# Shaping an antibody against a high-potential iron-sulfur protein

Let's begin with a phenylalanine. It sat in a loop of our target, the high-potential iron-sulfur protein from Burkholderiales, with a leucine and an alanine from the starting antibody resting against it.

Here is the target: MENKRRIVIKALSAAGAVSAVGLSPAARAQTTQKVDPKDPQATSLGYVDDTKQADKKRFPKHEPAQMCSNCQFYQTASEKNKIAPCTIFANKGVAAGGWCSAWAKKAG

And here is the starting antibody Fv: VH: QVQLVQSGAEVKKPGSSVKVSCKASGYTYTKYFISWVRQAPGQGLEYLGYILPASEVTNYNDKFKGRVTITADKSTSTAYMELSSLRSEDTAVYYCARLLPEFPGNGADVWGQGTMVTVSS VL: DVVMTQSPLSLPVTLGQPASISCRSSQSLVGSGGDNYLYWFQQRPGQSPRRLIYKASNRDSGVPDRFSGSGSGTDFTLKISRVEAEDVGVYYCMQYFNLPLTFGQGTKLEIK

Co-folded model of the target and the binder:
Amino acid sequence: MENKRRIVIKALSAAGAVSAVGLSPAARAQTTQKVDPKDPQATSLGYVDDTKQADKKRFPKHEPAQMCSNCQFYQTASEKNKIAPCTIFANKGVAAGGWCSAWAKKAG
Amino acid sequence: QVQLVQSGAEVKKPGSSVKVSCKASGYTYTKYFISWVRQAPGQGLEYLGYILPASEVTNYNDKFKGRVTITADKSTSTAYMELSSLRSEDTAVYYCARLLPEFPGNGADVWGQGTMVTVSS
Amino acid sequence: DVVMTQSPLSLPVTLGQPASISCRSSQSLVGSGGDNYLYWFQQRPGQSPRRLIYKASNRDSGVPDRFSGSGSGTDFTLKISRVEAEDVGVYYCMQYFNLPLTFGQGTKLEIK
């Protein structure tokens, strides 16, 4: 499943999940799939699900107050269960308390 | 219309540094990475690095061993690429190109006109 | 680094005839959504590169429909159905799946 296109069919009765945790794309046309922190893109930008886990040696500008929920790339209006799409990760879901080095303050 | 306009040609001596500018217009500057690519005479294209102006996060091609520094000025919508310790092999046209913020991305759709940098004694 | 290999490196073509350029990557360029992060550029003499094709098969706005891209995974092709004089230049493939971004060596298209 990891590198293959997910053949998650549209289910007429429910948003499907590809895993037991319910953070995967629903079988119905839902496109919010959780970022895998081990993907090359996420690793390159230092993505973590919890800002306290940020690698401060790689990213000395990190501050604990910086998190996805206050980032300009976080799509707050689409947040569900503390996960929302992030444009940095092709609209894959990021944790509201997460962080990556592309973090930029939401101005307004 | 979307544009990237670069600074003019430069002639430099070995061991010096060069700083090339890339001014963006016609789009929301902070939404896109600005990347730098060079082309030696008669040669192919080589990636140097990028910056995302909103956060100033950078990536550099390790082949340049820390000689490249990329910066951005949000107030002027201008990115800069500085290459230090110049050698004759650094003689090339230097391009900026915008990338989408996502990775893997849909990028390099707009290119600057190029800046010729000549390194000679 | 992902190695991008183009063939041929030199492509003389008779005006009005088709042309085909191959690009191979040292690893798969398929993302989690099934897209192939492979891009084609044209560089006319003395000009900046111009993107022709994004994500392997999508033609950019303003690019003539005689240009088409195909392929998946590690093998990709750019085709020109009927070469015109304005098509002279160097064609590059590029991957934007892993950093650093890497390009093929280029294919020089000439009218013979």
């Amino acid at each position: 499943m990891e590198n293959k296109r997910r053949i998650v069919i549209k289910a007429l009765s429910a948003a499907g999940a590809v895993s037991a945790v319910g953070l995967s794309p629903a079988a119905r046309a839902q496109t919010t799939q959780k970022v895998d922190p081990k993907d090359p893109q996420a690793t390159s930008l230092g993505y973590v699900d919890d800002t306290k886990q940020a690698d401060k040696k790689r990213f000395p500008k990190h501050e604990p107050a910086q998190m996805c929920s206050n980032c300009q790339f976080y799509q707050t209006a689409s947040e569900k269960n503390k996960i929302a799409p992030c444009t940095i990760f092709a609209n894959k879901g990021v944790a509201a308390g997460g962080w990556c080095s592309a973090w930029a303050k939401k101005a307004g | 219309q979307v544009q990237l306009v670069q600074s003019g040609a430069e002639v430099k001596k070995p061991g010096s540094s060069v700083k090339v500018s890339c001014k963006a217009s016609g789009y929301t500057y902070t939404k896109y990475f600005i990347s730098w690519v060079r082309q030696a005479p008669g040669q192919g294209l080589e990636y140097l690095g990028y910056i995302l102006p909103a956060s100033e996060v950078t990536n550099y091609n390790d082949k340049f061993k820390g000689r490249v520094t990329i910066t951005a000025d949000k107030s002027t919508s201008t990115a800069y690429m500085e290459l230090s310790s110049l050698r004759s092999e650094d003689t090339a046209v230097y391009y900026c190109a915008r990338l989408l913020p996502e990775f893997p991305g849909n990028g390099a759709d707009v290119w600057g006109q190029g800046t010729m940098v000549t390194v000679s004694s | 680094d992902v190695v991008m290999t183009q063939s041929p490196l030199s492509l003389p073509v008779t005006l009005g005839q088709p042309a085909s350029i191959s690009c191979r990557s040292s690893q798969s360029l398929v993302g989690s959504g099934g897209d192939n992060y492979l891009y084609w550029f044209q560089q006319r003499p003395g000009q900046s590169p111009r993107r022709l094709i994004y994500k392997a098969s999508n033609r950019d706005s303003g690019v003539p429909d005689r240009f088409s891209g195909s392929g998946s995974g590690t093998d990709f092709t750019l085709k020109i159905s009927r070469v015109e004089a304005e098509d002279v230049g160097v064609y590059y493939c590029m991957q934007y799946f892993n950093l650093p971004l890497t390009f093929g060596q280029g294919t020089k298209l000439e009218i013979k």

All the structures and binding outcomes that follow were computed by a prediction model, and none was measured in an experiment. Residues are numbered sequentially along each chain.

That phenylalanine was target Phe73, and its partners were heavy-chain Leu52 and Ala54 in CDR-H2. We'll compare each variant with the working design, meaning the best one up to that point.

## 1. Heavy-chain Asn59→Tyr

Heavy-chain Asn59→Tyr was predicted to be harmful, so the starting design stayed. Neither the small amide nor the larger aromatic ring made steady contact with the target from this CDR-H2 position, which left the loss unexplained.

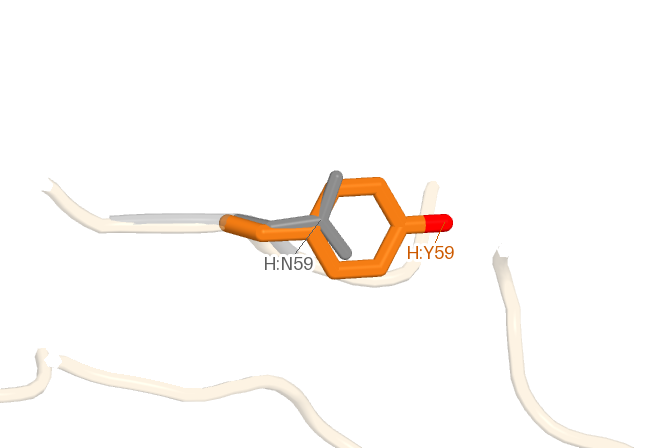
Heavy-chain Asn59→Tyr, with the old side chain gray and the new one orange; target residues, blue in other close-ups, are too distant to appear. Here and below, any dashes link polar atoms that lie close in one sampled model; some don't hold up in repeat predictions, and the text doesn't count them.

## 2. Heavy-chain Pro104→Leu

In CDR-H3, heavy-chain Pro104→Leu was expected to help, and it entered the working design. Proline had only grazed target Gln41, and leucine found no lasting partner. Elsewhere, though, light-chain Ser32 gained a hydrogen bond to target Asp39. Proline restricts the backbone, so removing it may have let the loop settle differently.

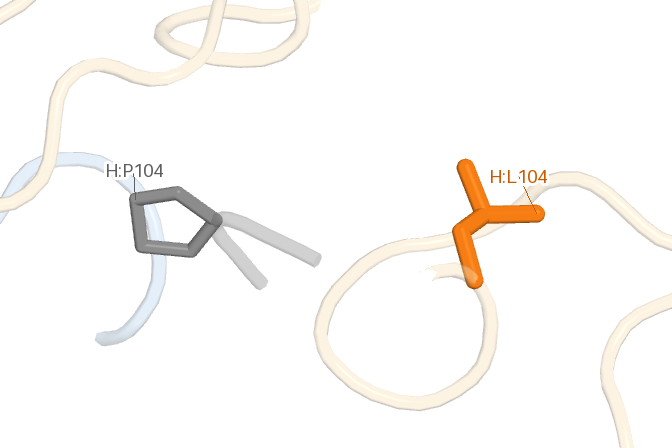
Heavy-chain Pro104→Leu, with the old binder overlaid on the new pose and no target residue near enough to draw.

## 3. Heavy-chain Thr30→Phe and light-chain Ser32→Arg

Together, heavy-chain Thr30→Phe and light-chain Ser32→Arg were predicted to be harmless but no improvement, and neither was kept. In CDR-H1, threonine had brushed target Phe73, whereas phenylalanine lay against target Gln72. In CDR-L1, serine's hydrogen bonds to target Asp39 disappeared, and arginine brought its positive charge up against target Lys38. A packing gain may have offset an electrostatic cost, but neither substitution was tried alone.

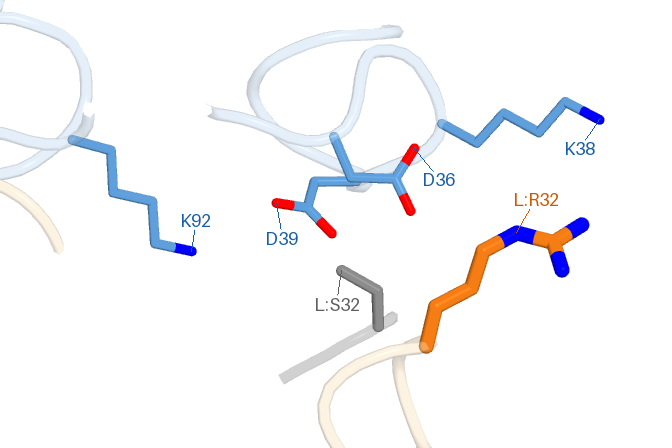
Light-chain Ser32→Arg beside target Asp36, Lys38, Asp39 and Lys92.

## 4. Heavy-chain Phe103→Gly

The predicted effect of heavy-chain Phe103→Gly was neutral, and phenylalanine stayed. Its ring had rested on target Ile88, while glycine merely skimmed target Ala90. An entire side chain went at no apparent cost, suggesting that this CDR-H3 contact contributed little.

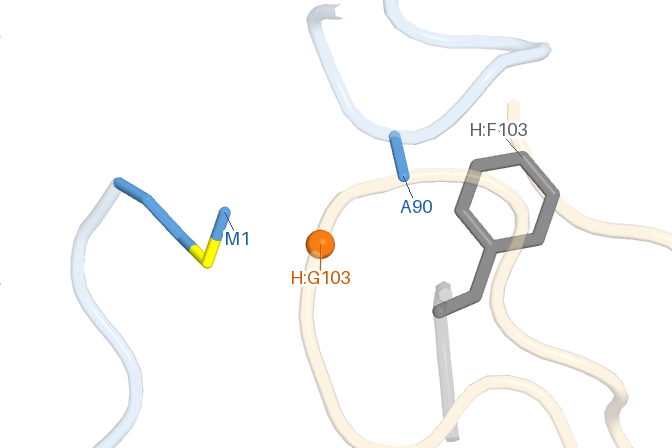
Heavy-chain Phe103→Gly, overlaid on the new pose, with target Met1 and Ala90.

## 5. Light-chain Tyr37→His

Light-chain Tyr37→His was expected neither to help nor to hurt, and it was set aside. The CDR-L1 tyrosine had just reached target Lys92, and the smaller histidine had no consistent contact. Light-chain Leu99 also came away from target Ser44. Neither contact seemed essential here.

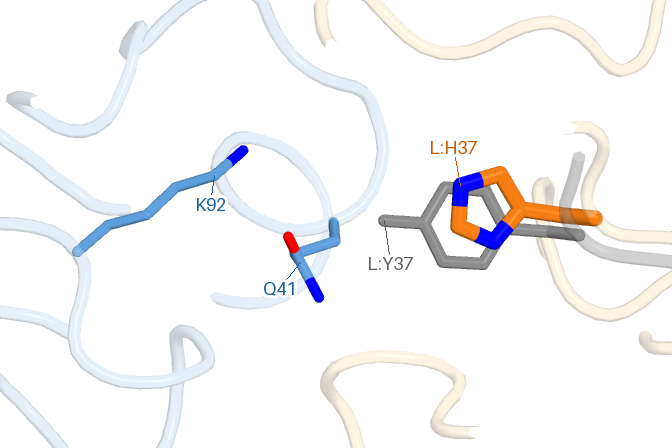
Light-chain Tyr37→His near target Gln41 and Lys92.

## 6. Light-chain Gly33→Asp

Light-chain Gly33→Asp was predicted to stabilize the complex and was carried forward. Glycine had made only glancing contact with target Gln33. Aspartate leaned against target Lys92 and formed a salt bridge with it. Meanwhile, light-chain Asn98 gained contact with target Pro40, and light-chain Leu99 lost contact with target Ser44. The likeliest source of the gain was the pairing of opposite charges, with CDR-L1 now offering the lysine a carboxylate.

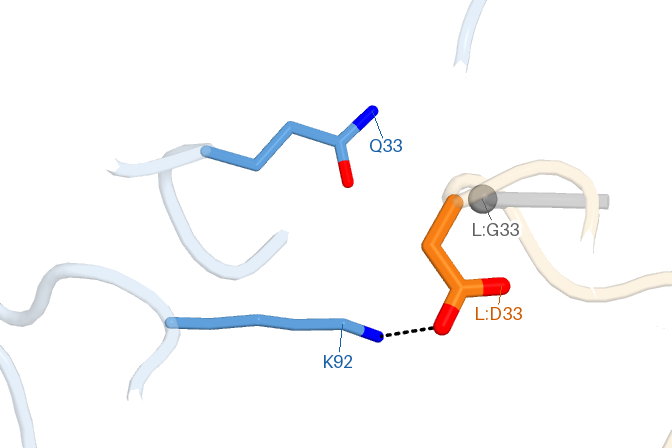
Light-chain Gly33→Asp with target Gln33 and Lys92.

## 7. Heavy-chain Val57→Phe

Back in CDR-H2, heavy-chain Val57→Phe was predicted to destabilize the complex severely, and it was dropped. Valine had nestled against target Ser101 and Ala102. Phenylalanine kept the first contact and reached target Leu45, but it lost the second, and heavy-chain Ser55 lost its hydrogen bond to the backbone of target Ala102. The ring was probably too bulky to let the loop lie close.

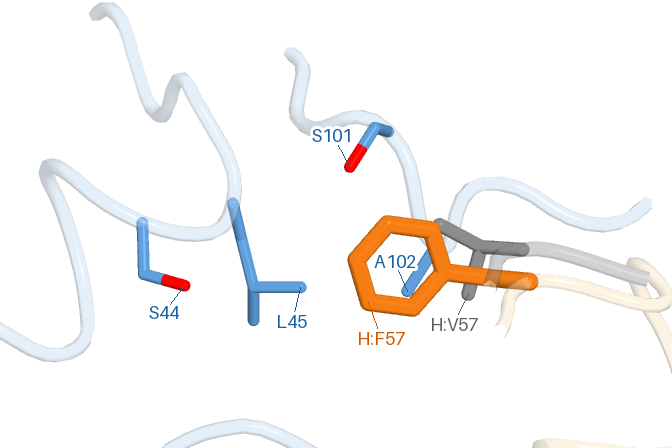
Heavy-chain Val57→Phe among target Ser44, Leu45, Ser101 and Ala102.

## 8. Heavy-chain Glu102→Met and light-chain Gly31→Asn

For heavy-chain Glu102→Met with light-chain Gly31→Asn, the predicted effect was positive, and both joined the working design. In CDR-H3, glutamate had lain against target Ala90, while methionine held no steady contact. In CDR-L1, asparagine hydrogen-bonded to target Asp39, where glycine had offered nothing. The benefit could have come from that new bond, from removing a charge beside a nonpolar residue, or from both.

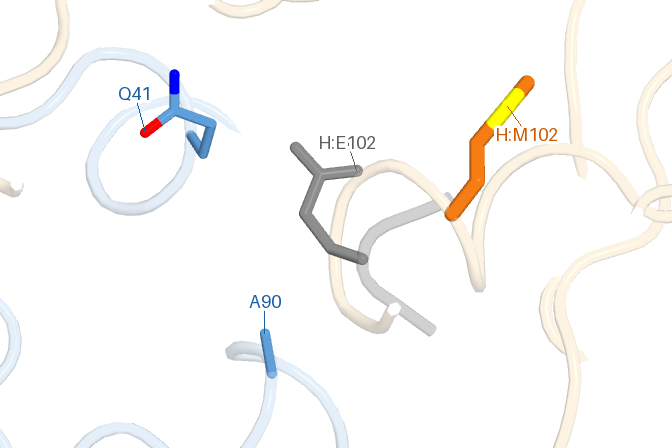
Heavy-chain Glu102→Met with target Gln41 and Ala90.

## 9. Heavy-chain Val57→Ala and Leu104→Thr

The heavy-chain pair Val57→Ala and Leu104→Thr was expected to hurt and was not retained. Alanine scarcely reached target Ser101 and Ala102, against which valine had fitted, and threonine gave up leucine's faint touch on target Ala90. Thinner packing in CDR-H2 was a plausible cause, although this variant could not separate the two substitutions.

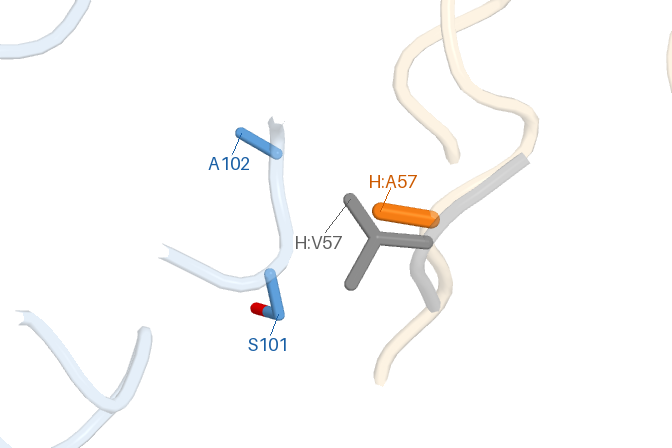
Heavy-chain Val57→Ala opposite target Ser101 and Ala102.

## 10. Heavy-chain Ser55→Arg

Heavy-chain Ser55→Arg was predicted to be very harmful, so serine remained. It had sat against target Ala102 and hydrogen-bonded to that residue's backbone. Arginine made the corresponding contacts with target Trp103 instead, and the antibody shifted on the target. Notice that one hydrogen bond did not make up for another: the long side chain probably could not fit the original arrangement.

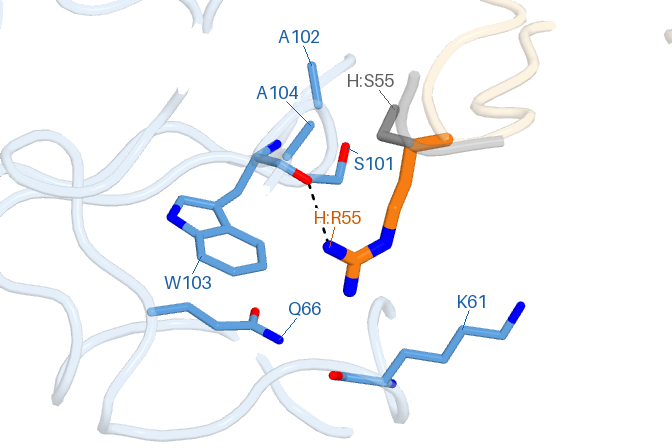
Heavy-chain Ser55→Arg with target Lys61, Gln66 and Ser101 through Ala104.

## 11. Heavy-chain Phe103→Ile

Heavy-chain Phe103→Ile had a neutral predicted effect and was not adopted. By now the phenylalanine had no stable partner on the target. Isoleucine settled against target Ile88, and heavy-chain Met102 gained a backbone-to-backbone hydrogen bond with target Ala90. The added contacts brought no evident advantage.

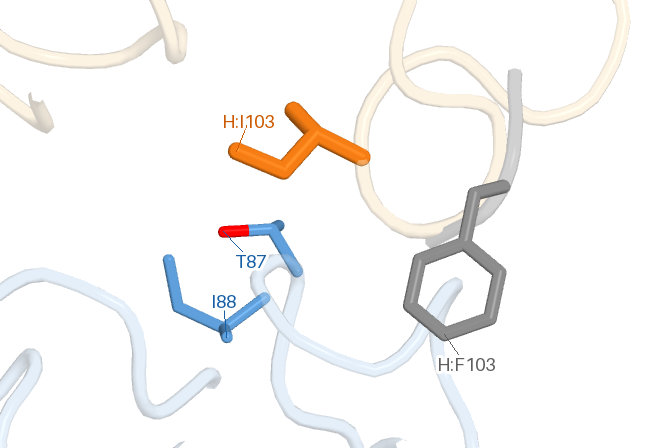
Heavy-chain Phe103→Ile, overlaid on the new pose, beside target Thr87 and Ile88.

## 12. Heavy-chain Phe103→Asp

At the same position, heavy-chain Phe103→Asp was predicted to be harmless, though no better, and the working design stood. Neither side chain engaged the target steadily, which may explain why a charge was tolerated. Light-chain Asn31 lost its hydrogen bond to target Asp39, a reason for caution in crediting that bond for variant 8.

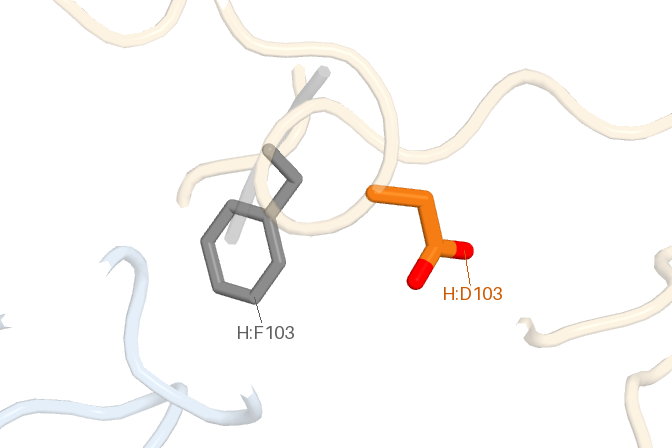
Heavy-chain Phe103→Asp, overlaid on the new pose, with no target residue in range.

## 13. Heavy-chain Leu104→Met

Heavy-chain Leu104→Met was expected to make little difference, and leucine stayed. Where leucine had lightly touched target Ala90, the flexible methionine lay against both that residue and target Asn91. Once again, closer packing from CDR-H3 seemed to count for little.

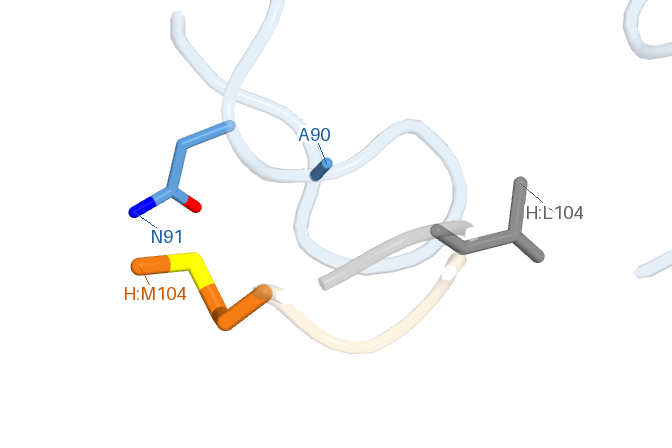
Heavy-chain Leu104→Met, overlaid on the new pose, with target Ala90 and Asn91.

## 14. Heavy-chain Leu104→Asp

The predicted effect of heavy-chain Leu104→Asp was also neutral, so it was left behind. Aspartate lost the marginal contact with target Ala90 and found no replacement. With leucine, methionine and aspartate faring alike, the gain in variant 2 probably owed more to losing proline than to acquiring leucine.

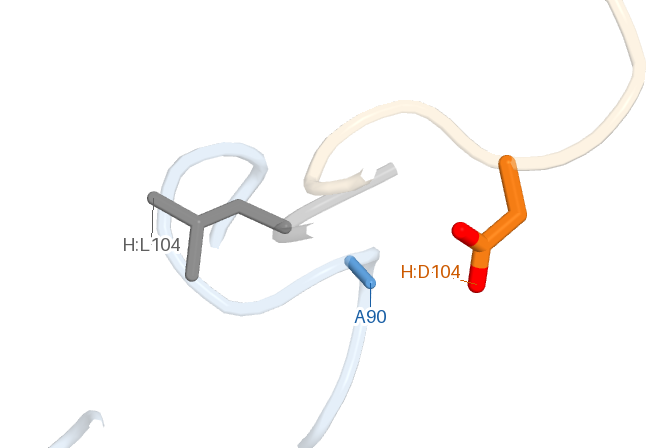
Heavy-chain Leu104→Asp, overlaid on the new pose, near target Ala90.

## 15. Heavy-chain Phe103→Leu and light-chain Ser32→Lys

Combining heavy-chain Phe103→Leu with light-chain Ser32→Lys was predicted to destabilize the complex, and both were discarded. Leucine, like phenylalanine, had no regular target contact. Lysine traded serine's hydrogen bond to target Asp39 for a place near the similarly charged target Lys38. Light-chain Asp33 also stopped packing against target Lys92 and came near target Asp39, another meeting of like charges, although heavy-chain Phe33 gained contact with target Leu45. Given the tolerance at heavy-chain position 103, lysine was the likelier cause, but it was not tested alone.

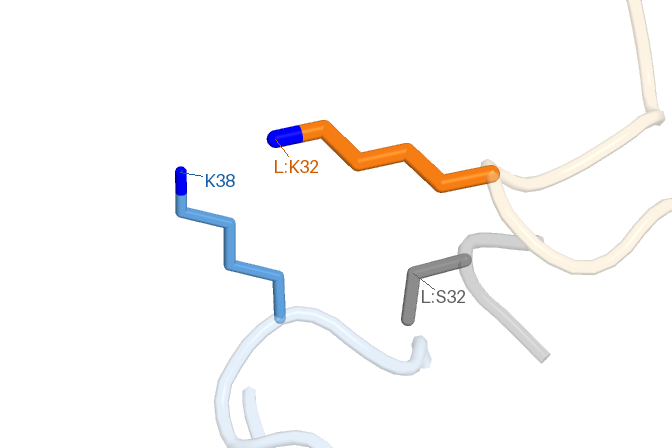
Light-chain Ser32→Lys, overlaid on the new pose, beside target Lys38.

## 16. Light-chain Phe97→His

In CDR-L3, light-chain Phe97→His was predicted to be harmless, with no gain to carry forward. Both rings rested on target Pro40, and both residues hydrogen-bonded through their backbone to target Gln41. Histidine apparently did the same job.

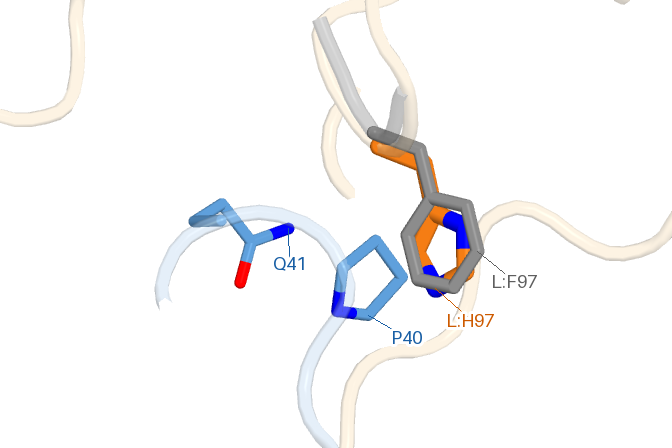
Light-chain Phe97→His with target Pro40 and Gln41.

## 17. Heavy-chain Gly105→Ala

Heavy-chain Gly105→Ala was expected neither to help nor to hurt, and glycine was retained. Neither residue kept contact with the target, and CDR-H3 seemed to have room for the methyl group. Heavy-chain Phe103 came to lie against target Phe89, without apparent benefit.

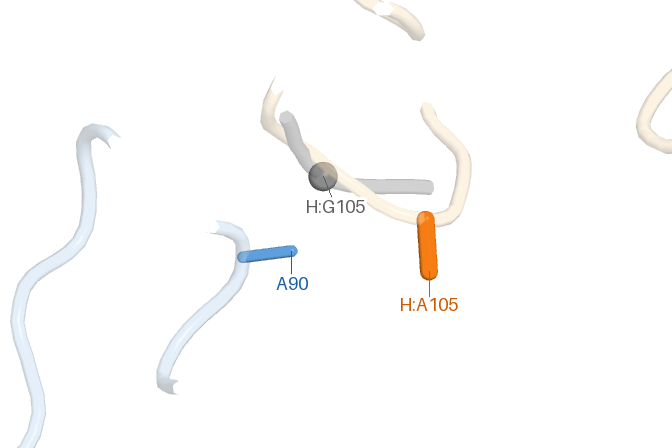
Heavy-chain Gly105→Ala near target Ala90.

## What this target wants from a binder

The best design overall was variant 8: VH: QVQLVQSGAEVKKPGSSVKVSCKASGYTYTKYFISWVRQAPGQGLEYLGYILPASEVTNYNDKFKGRVTITADKSTSTAYMELSSLRSEDTAVYYCARLLPMFLGNGADVWGQGTMVTVSS VL: DVVMTQSPLSLPVTLGQPASISCRSSQSLVNSDGDNYLYWFQQRPGQSPRRLIYKASNRDSGVPDRFSGSGSGTDFTLKISRVEAEDVGVYYCMQYFNLPLTFGQGTKLEIK

It carried heavy-chain Glu102→Met and Pro104→Leu with light-chain Gly31→Asn and Gly33→Asp. Together they were predicted to stabilize the complex greatly relative to the start, and the interface was modelled with confidence.

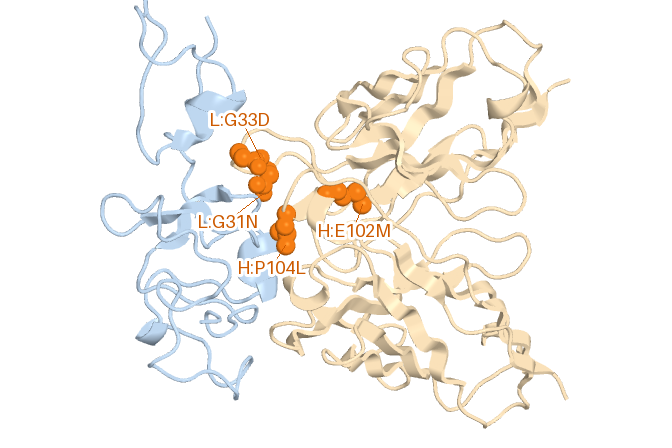
The final complex, with the target pale blue, the binder pale orange and the side chains that differ from the start as orange spheres.

So what should you take away? On the heavy-chain side, the predictions favored a compact CDR-H2, with a small hydrogen-bonding Ser55 at the backbone of target Ala102 and a medium-sized, nonpolar Val57 against target Ser101 and Ala102. Heavy-chain Lys31, Leu52 and Ala54 covered target Phe73, and heavy-chain Phe33 met target Ile88, though these four were never varied. In CDR-H3, positions 103 and 104 accepted diverse side chains, but proline at 104 was disfavored.

On the light-chain side, the predictions favored a polar, acidic CDR-L1. Its Asn31 and Ser32 hydrogen-bonded to target Asp39, while its Asp33 and Tyr37 met target Lys92 with a salt bridge and a hydrogen bond. Light-chain Phe97 and Asn98 covered target Pro40, with histidine serving equally at 97.

Above all, the predictions argued against bulky side chains at heavy-chain positions 55 and 57. More tentatively, because the evidence came from paired substitutions, they discouraged shrinking heavy-chain Val57 and gave no reason to put a positive charge at light-chain position 32, beside target Lys38.